# Substitutions in a minibinder against a Panacea domain protein

The target is the antitoxin SocA-like Panacea domain-containing protein from Chitinophaga.

Target sequence: MIYDANAIANWFLGRIDTNAGDTISHLKLQKLIYYAQAWHLAIYGKPLFKEKIESWPNGPVVASIYHRFKDIPRAAAIDSFKDWAKTDFSAEIEELLEEVYTIYGEHSAGYLQELTKRELPWKKARKGLDMFEKVDKAITHKDMIDYYKKRMNNGKKAS

Starting binder sequence: MTQEEFEELLEDYDKEELEKLKEAVTYELMKLDQQLIVNRFGNGGGSDDDVTEEIAEETRKYYRIYNAIEERLDELEEEEDEDEDE

Here is the predicted structure of the unmutated complex.
């Protein structure tokens, strides 16, 4: 099944435990959504959501999510108490999203931004561009599959 | 070098030097991220929550350093126009 990126965004917004003081900015949300797609592609060979991921200067961005939150500063916390629409994900997808949150959810937006900019899928899409050049060039599914599947399989016990 | 000496040393660094230090710490964090990815998504037998916790503890040590560097970078933003930029 393929979803809307907004459904994935809402899952992360609902996952945040505000009792622990955790917050999520638009910038961090974009990175979590990116990794959800990346790992779904690596594991299942097909996209989790239909929207393209664009290679913006500060890392991967889904344009529809940017427009959804353009009225607040990108580093500002998104209101986690708002009643965000929920999607009934399969148990398989819920587990994927939980693992993505386990790996990346405690990192700052700044660290995640640096992480995505150091990884090959974003770098390949930026190839030949000036550092600050703004483009809507897509990070391809093939490049994400190739990179993250290799990362997943580079365990010390692989044989 | 002690924690206090490290924090005092950061006060002597300019923005470019702090970015270089942050790069080094980022690479260490990326190595730990890679270990965690393999533990959670990899097909390696024997991985478990104990290994995840060990990686997380090491990550927290580096993250304290990373956060200290970021704090100094934020403090230096008011000093963006230093004469030493030639």
């Amino acid at each position: 099944m393929i979803y809307d990126a907004n459904a994935i965004a809402n899952w992360f917004l609902g996952r945040i435990d505000t009792n622990a003081g955790d917050t999520i900015s638009h910038l961090k949300l974009q990175k979590l959504i990116y990794y959800a797609q990346a790992w779904h592609l690596a594991i299942y060979g097909k996209p989790l959501f239909k929207e393209k991921i664009e290679s913006w200067p500060n890392g991967p961005v889904v344009a529809s999510i940017y427009h959804r939150f353009k009225d607040i500063p990108r580093a500002a916390a998104i209101d986690s108490f708002k009643d965000w629409a929920k999607t009934d994900f399969s148990a398989e997808i819920e587990e994927l999203l939980e693992e993505v949150y386990t790996i990346y959810g405690e990192h700052s937006a700044g660290y995640l931004q640096e992480l995505t900019k150091r990884e090959l899928p974003w770098k390949k899409a930026r190839k030949g561009l000036d550092m600050f050049e703004k483009v809507d060039k897509a990070i391809t599914h093939k490049d994400m599959i190739d990179y993250y599947k290799k990362r997943m399989n580079n365990g010390k016990k692989a044989s | 070098m002690t924690q206090e000496e490290f924090e005092e040393l950061l006060e002597d660094y300019d923005k470019e030097e702090l970015e270089k230090l942050k790069e080094a710490v980022t690479y260490e964090l990326m190595k730990l991220d890679q270990q965690l990815i393999v533990n959670r998504f990899g097909n390696g037998g024997g991985s478990d929550d104990d290994v995840t916790e060990e990686i997380a503890e090491e990550t927290r040590k580096y993250y304290r350093i990373y956060n200290a560097i970021e704090e100094r970078l934020d403090e230096l933003e008011e000093e963006e126009d230093e004469d030493e930029d030639e």

All structures and binding outcomes described here are computed predictions, and none comes from an assay.

1. T26E/L29F/T59E makes predicted binding much weaker than in the starting design, which serves as the template until a mutant improves on it. In the template, binder L29 rests against target Y111, while T26 grazes target Y111 and R118 and T59 grazes target H107. The mutant has no reliable docked position, so no single substitution can be blamed.

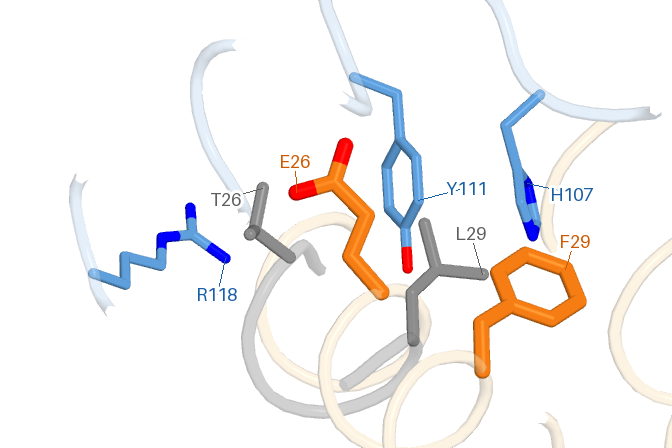
T26E and L29F near target H107, Y111 and R118, with old side chains in gray, new ones in orange and target residues in blue. Here and below, any dashes link polar atoms that lie close in one sampled model; the text goes by what most predictions agree on, which may be fewer bonds.

2. With T26W alone, predicted binding is weaker. The tryptophan in the binder's second helix spreads over target Y111, E114, L115 and R118, but binder M30 loses its packing against R118 and Q34 its packing against target R151. The large ring may gain its contacts at its neighbors' expense.

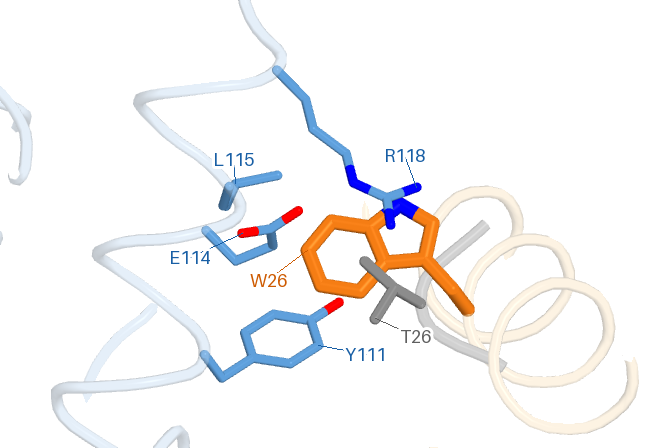
T26W with target Y111, E114, L115 and R118.

3. Q34T strengthens predicted binding and becomes the template. The shorter threonine keeps packing and a hydrogen bond with target R151, though not the glutamine's bond to its backbone. The binder shifts: its M30 now meets target E119 and makes a backbone hydrogen bond to R151, its I37 leaves R151, and its D33 trades hydrogen bonds with target H107 and Y111 for packing against I103. A compact side chain probably lets the helix settle more favorably.

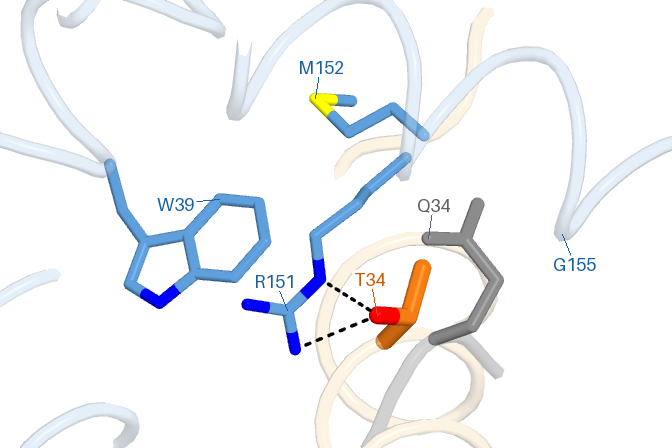
Q34T with target W39, R151, M152 and G155, the old binder laid onto the new pose.

4. Predicted binding is far weaker for E23F/I37N/Y63E, which finds no dependable placement. In the template, binder E23 pairs with target R118, I37 lies against target W39, I103 and M152, and Y63 in the third helix contacts target H107 and Y111 and hydrogen-bonds to S108. Putting polar groups in place of the isoleucine and the aromatic ring is a plausible cause.

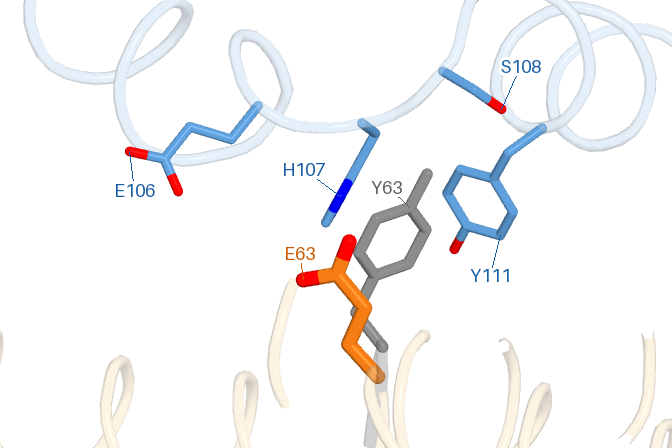
Y63E with target E106, H107, S108 and Y111, the mutant laid onto the template's pose.

5. E23R/D33G/N43H also gives much weaker predicted binding, and its position on the target is uncertain. Arginine replaces the acidic partner of target R118 with a like charge, and glycine removes a side chain touching target I103 and may loosen the helix. Binder N43, in a loop, only brushes target K156 in the template. The effects cannot be separated.

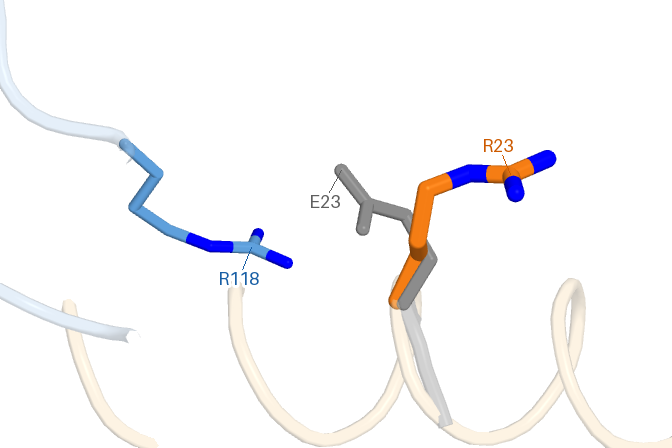
E23R with target R118, the mutant laid onto the template's pose.

6. For T26L/Y27D/M30I/T52A, predicted binding is stronger, and all four substitutions enter the template. Binder L26 extends the threonine's contact with target R118 to Y111 and E114, and D27 forms a salt bridge with R118 where tyrosine had no stable partner. I30 retains the contacts with target L115, R118 and R151 but leaves E119, while position 52 stays off the interface. Nonpolar packing and charge pairing around R118 may both contribute.

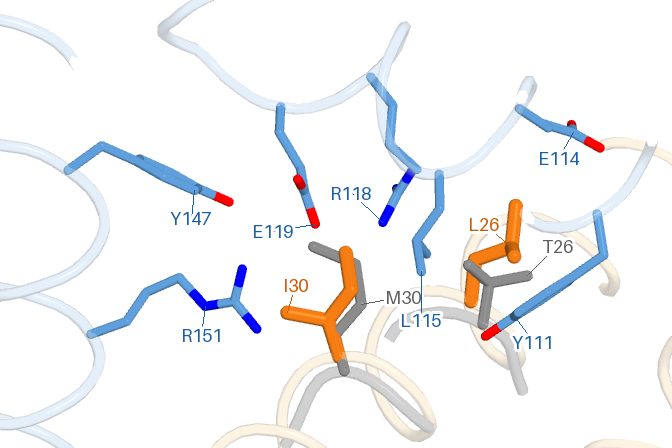
M30I and T26L with target Y111, E114, L115, R118, E119, Y147 and R151.

7. E53R leaves predicted binding essentially unchanged and is not kept. Neither side chain at this position in the binder's third helix makes lasting contact with the target, which probably explains why reversing the charge matters so little.

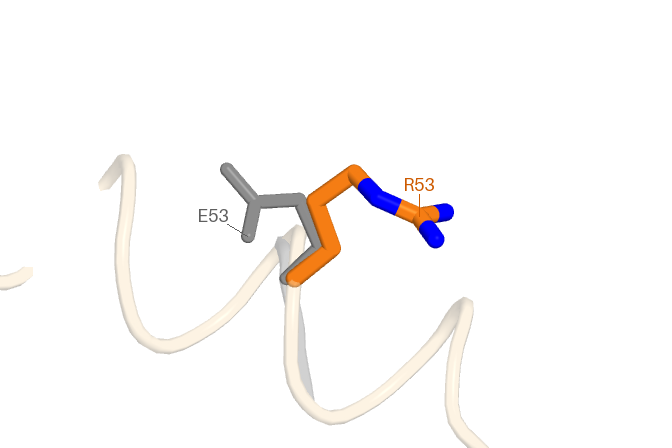
E53R, with no target residue close enough to be drawn.

8. With D33M, predicted binding stays about level, and the template stands. Methionine reaches beyond target I103 to Y104, H107, Y111 and L115, and binder T34 gains packing against target W39. However, binder I30 and T34 lose their hydrogen bonds to target R151, which may cancel the benefit of the wider contact.

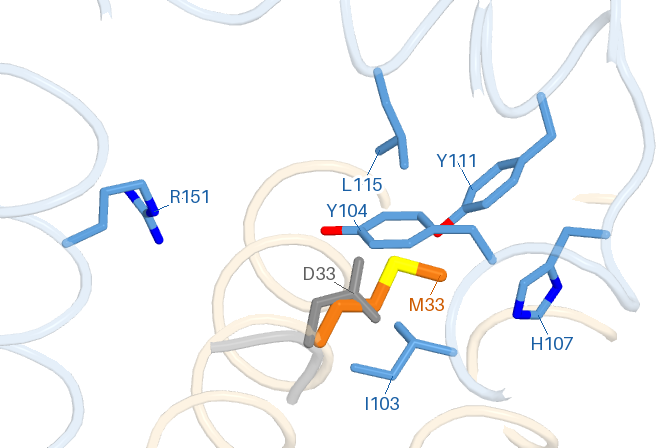
D33M with target I103, Y104, H107, Y111, L115 and R151.

9. L26F/D27N/L36I/V38I weakens predicted binding sharply. Neutral N27 loses the salt bridge to target R118, and F26 adds contact with target L115, as tryptophan did. Binder I36 still touches target I103, and I38 still touches M152, G155 and K156. The lost charge pair and the aromatic bulk at position 26 are likely suspects, though neither is tested alone here.

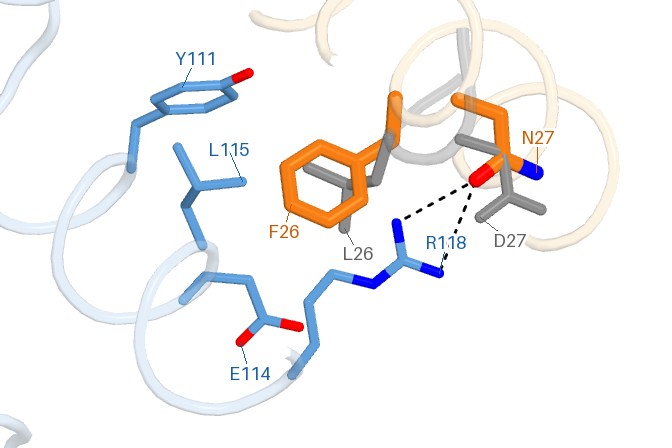
L26F and D27N with target Y111, E114, L115 and R118.

10. Stronger predicted binding follows from E23G/D33S/I37M, the new template. G23 gives up a salt bridge to target R118 but hydrogen-bonds to it through the backbone, and removes a negative charge close to target E114. S33 touches target Y104 instead of I103. M37 keeps target W39 and I103 and exchanges M152 for I43 and E99. Relief of repulsion and the fit of a flexible nonpolar chain could each help.

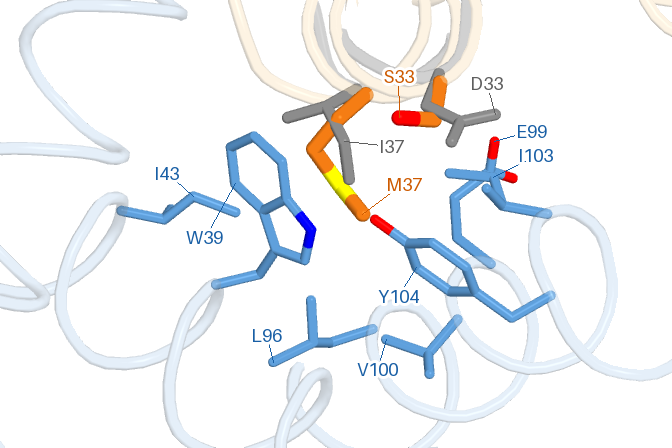
I37M and D33S with target W39, I43, L96, E99, V100, I103 and Y104.

11. D27P/L29M/S33D/F41I is predicted to bind much more weakly. Proline removes the salt bridge to target R118 and may distort the helix, and binder G23 and I30 lose R118 as well. Binder F41 had covered target I43, E95, L96 and E99, whereas isoleucine reaches only I43. M29 keeps target Y111 and D33 adds I103, so the losses at positions 27 and 41 look the likelier causes.

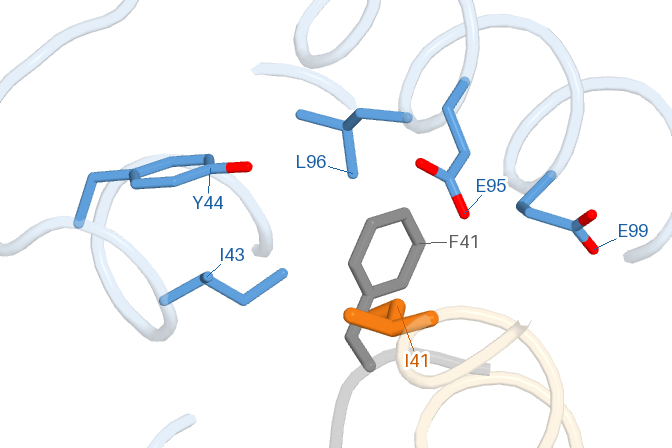
F41I with target I43, Y44, E95, L96 and E99.

12. Predicted binding falls steeply with K22Q/L29Y/R40Q/Y66D. Q22 loses the salt bridge to target E114, and Q40 has only a hydrogen bond to E95 where arginine paired with target E95 and E99. D66 still touches target Y111 but drops the hydrogen bond to E114. Y29 gains hydrogen bonds to target H107 and the I103 backbone, yet making the binder more negative opposite these glutamates probably outweighs that.

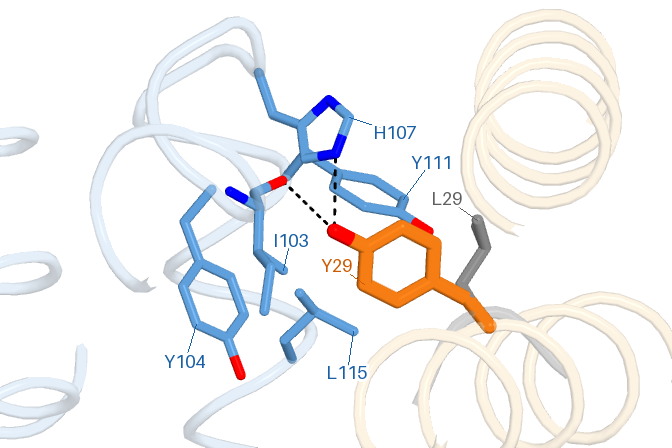
L29Y with target I103, Y104, H107, Y111 and L115.

13. E57A makes no appreciable difference to predicted binding and is set aside. Like position 53, this site in the binder's third helix has no persistent target partner before or after the substitution.

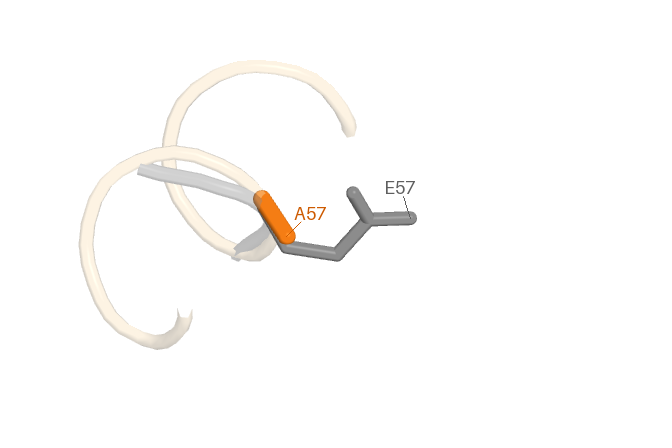
E57A, with no target residue near enough to be shown.

14. In D27S/I30L/Y66W, predicted binding is weaker. Serine offers target R118 a hydrogen bond in place of a salt bridge, leucine no longer lies against target R151, and tryptophan touches target Y111 and E114 without the tyrosine's hydrogen bond to E114. Each gives up an interaction, and any could account for the decline.

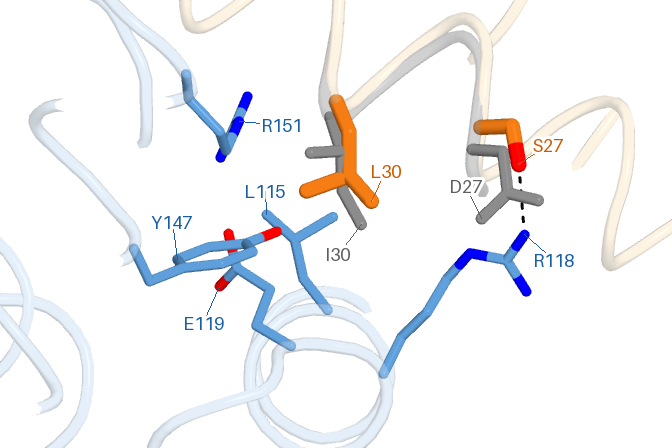
I30L and D27S with target L115, R118, E119, Y147 and R151.

15. L29F yields about the same predicted binding, so leucine stays. The ring adds target I103, Y104, H107 and L115 to the contact with Y111, and binder I30 and S33 gain hydrogen bonds to target R151. These gains may be offset as binder K22 loses its salt bridge to target E114, I30 leaves R118 and S33 leaves Y104. The first mutant's large loss therefore probably reflects its other substitutions or its different template.

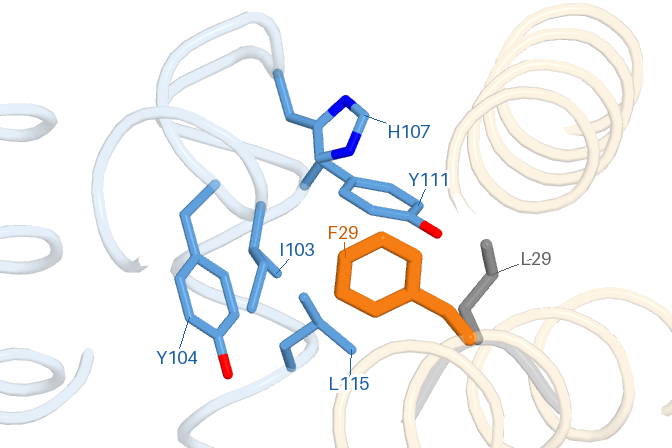
L29F with target I103, Y104, H107, Y111 and L115.

16. G23E/I30M/T34Q/M37I makes predicted binding far weaker, with no trustworthy docked arrangement. It restores starting residues at positions that contact target R118, R151 and W39 in the template. Since the same residues allow the starting design to dock, their effect seems to depend on the surrounding sequence. E23, for instance, now sits one helical turn from the acidic D27.

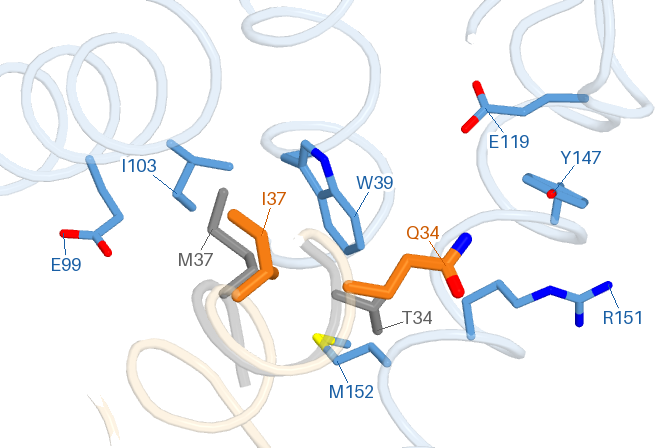
M37I and T34Q with target W39, E99, I103, E119, Y147, R151 and M152.

The best design is mutant 10, which carries E23G/T26L/Y27D/M30I/D33S/Q34T/I37M/T52A. Its predicted binding is much stronger than that of the starting design, and its interface is modelled with confidence.

Final binder sequence: MTQEEFEELLEDYDKEELEKLKGAVLDELIKLSTQLMVNRFGNGGGSDDDVAEEIAEETRKYYRIYNAIEERLDELEEEEDEDEDE

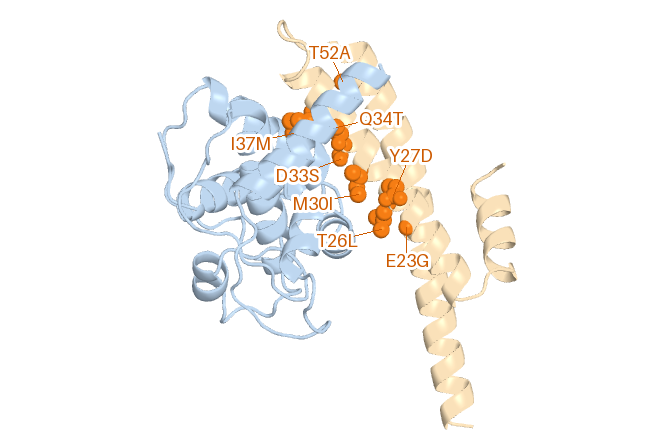
The final complex, with the target in pale blue, the binder in pale orange and side chains that differ from the start as orange spheres.

The predictions favor a binder whose second helix carries most of the interface. Aliphatic L26, L29 and I30 cover target Y111, L115 and R118, compact T34 hydrogen-bonds to target R151, and nonpolar L36, M37 and F41 lie along target I103, W39, I43 and L96. Small residues suit positions 23 and 33. Complementary charges flank this core, with binder D27 opposite R118, K22 opposite E114 and R40 opposite E95 and E99. From the third helix, binder Y63 and Y66 add aromatic contact with target Y111 and hydrogen bonds to S108 and E114.

The predictions argue against an aromatic ring at position 26, a polar residue at 37, a smaller one at 41, and loss of the charge pairs at 22, 27 and 40, although most of this evidence comes from combined substitutions. Extra bulk at 29 or 33 adds contacts without improving predicted binding, and the substitutions tried at 53 and 57 make little difference.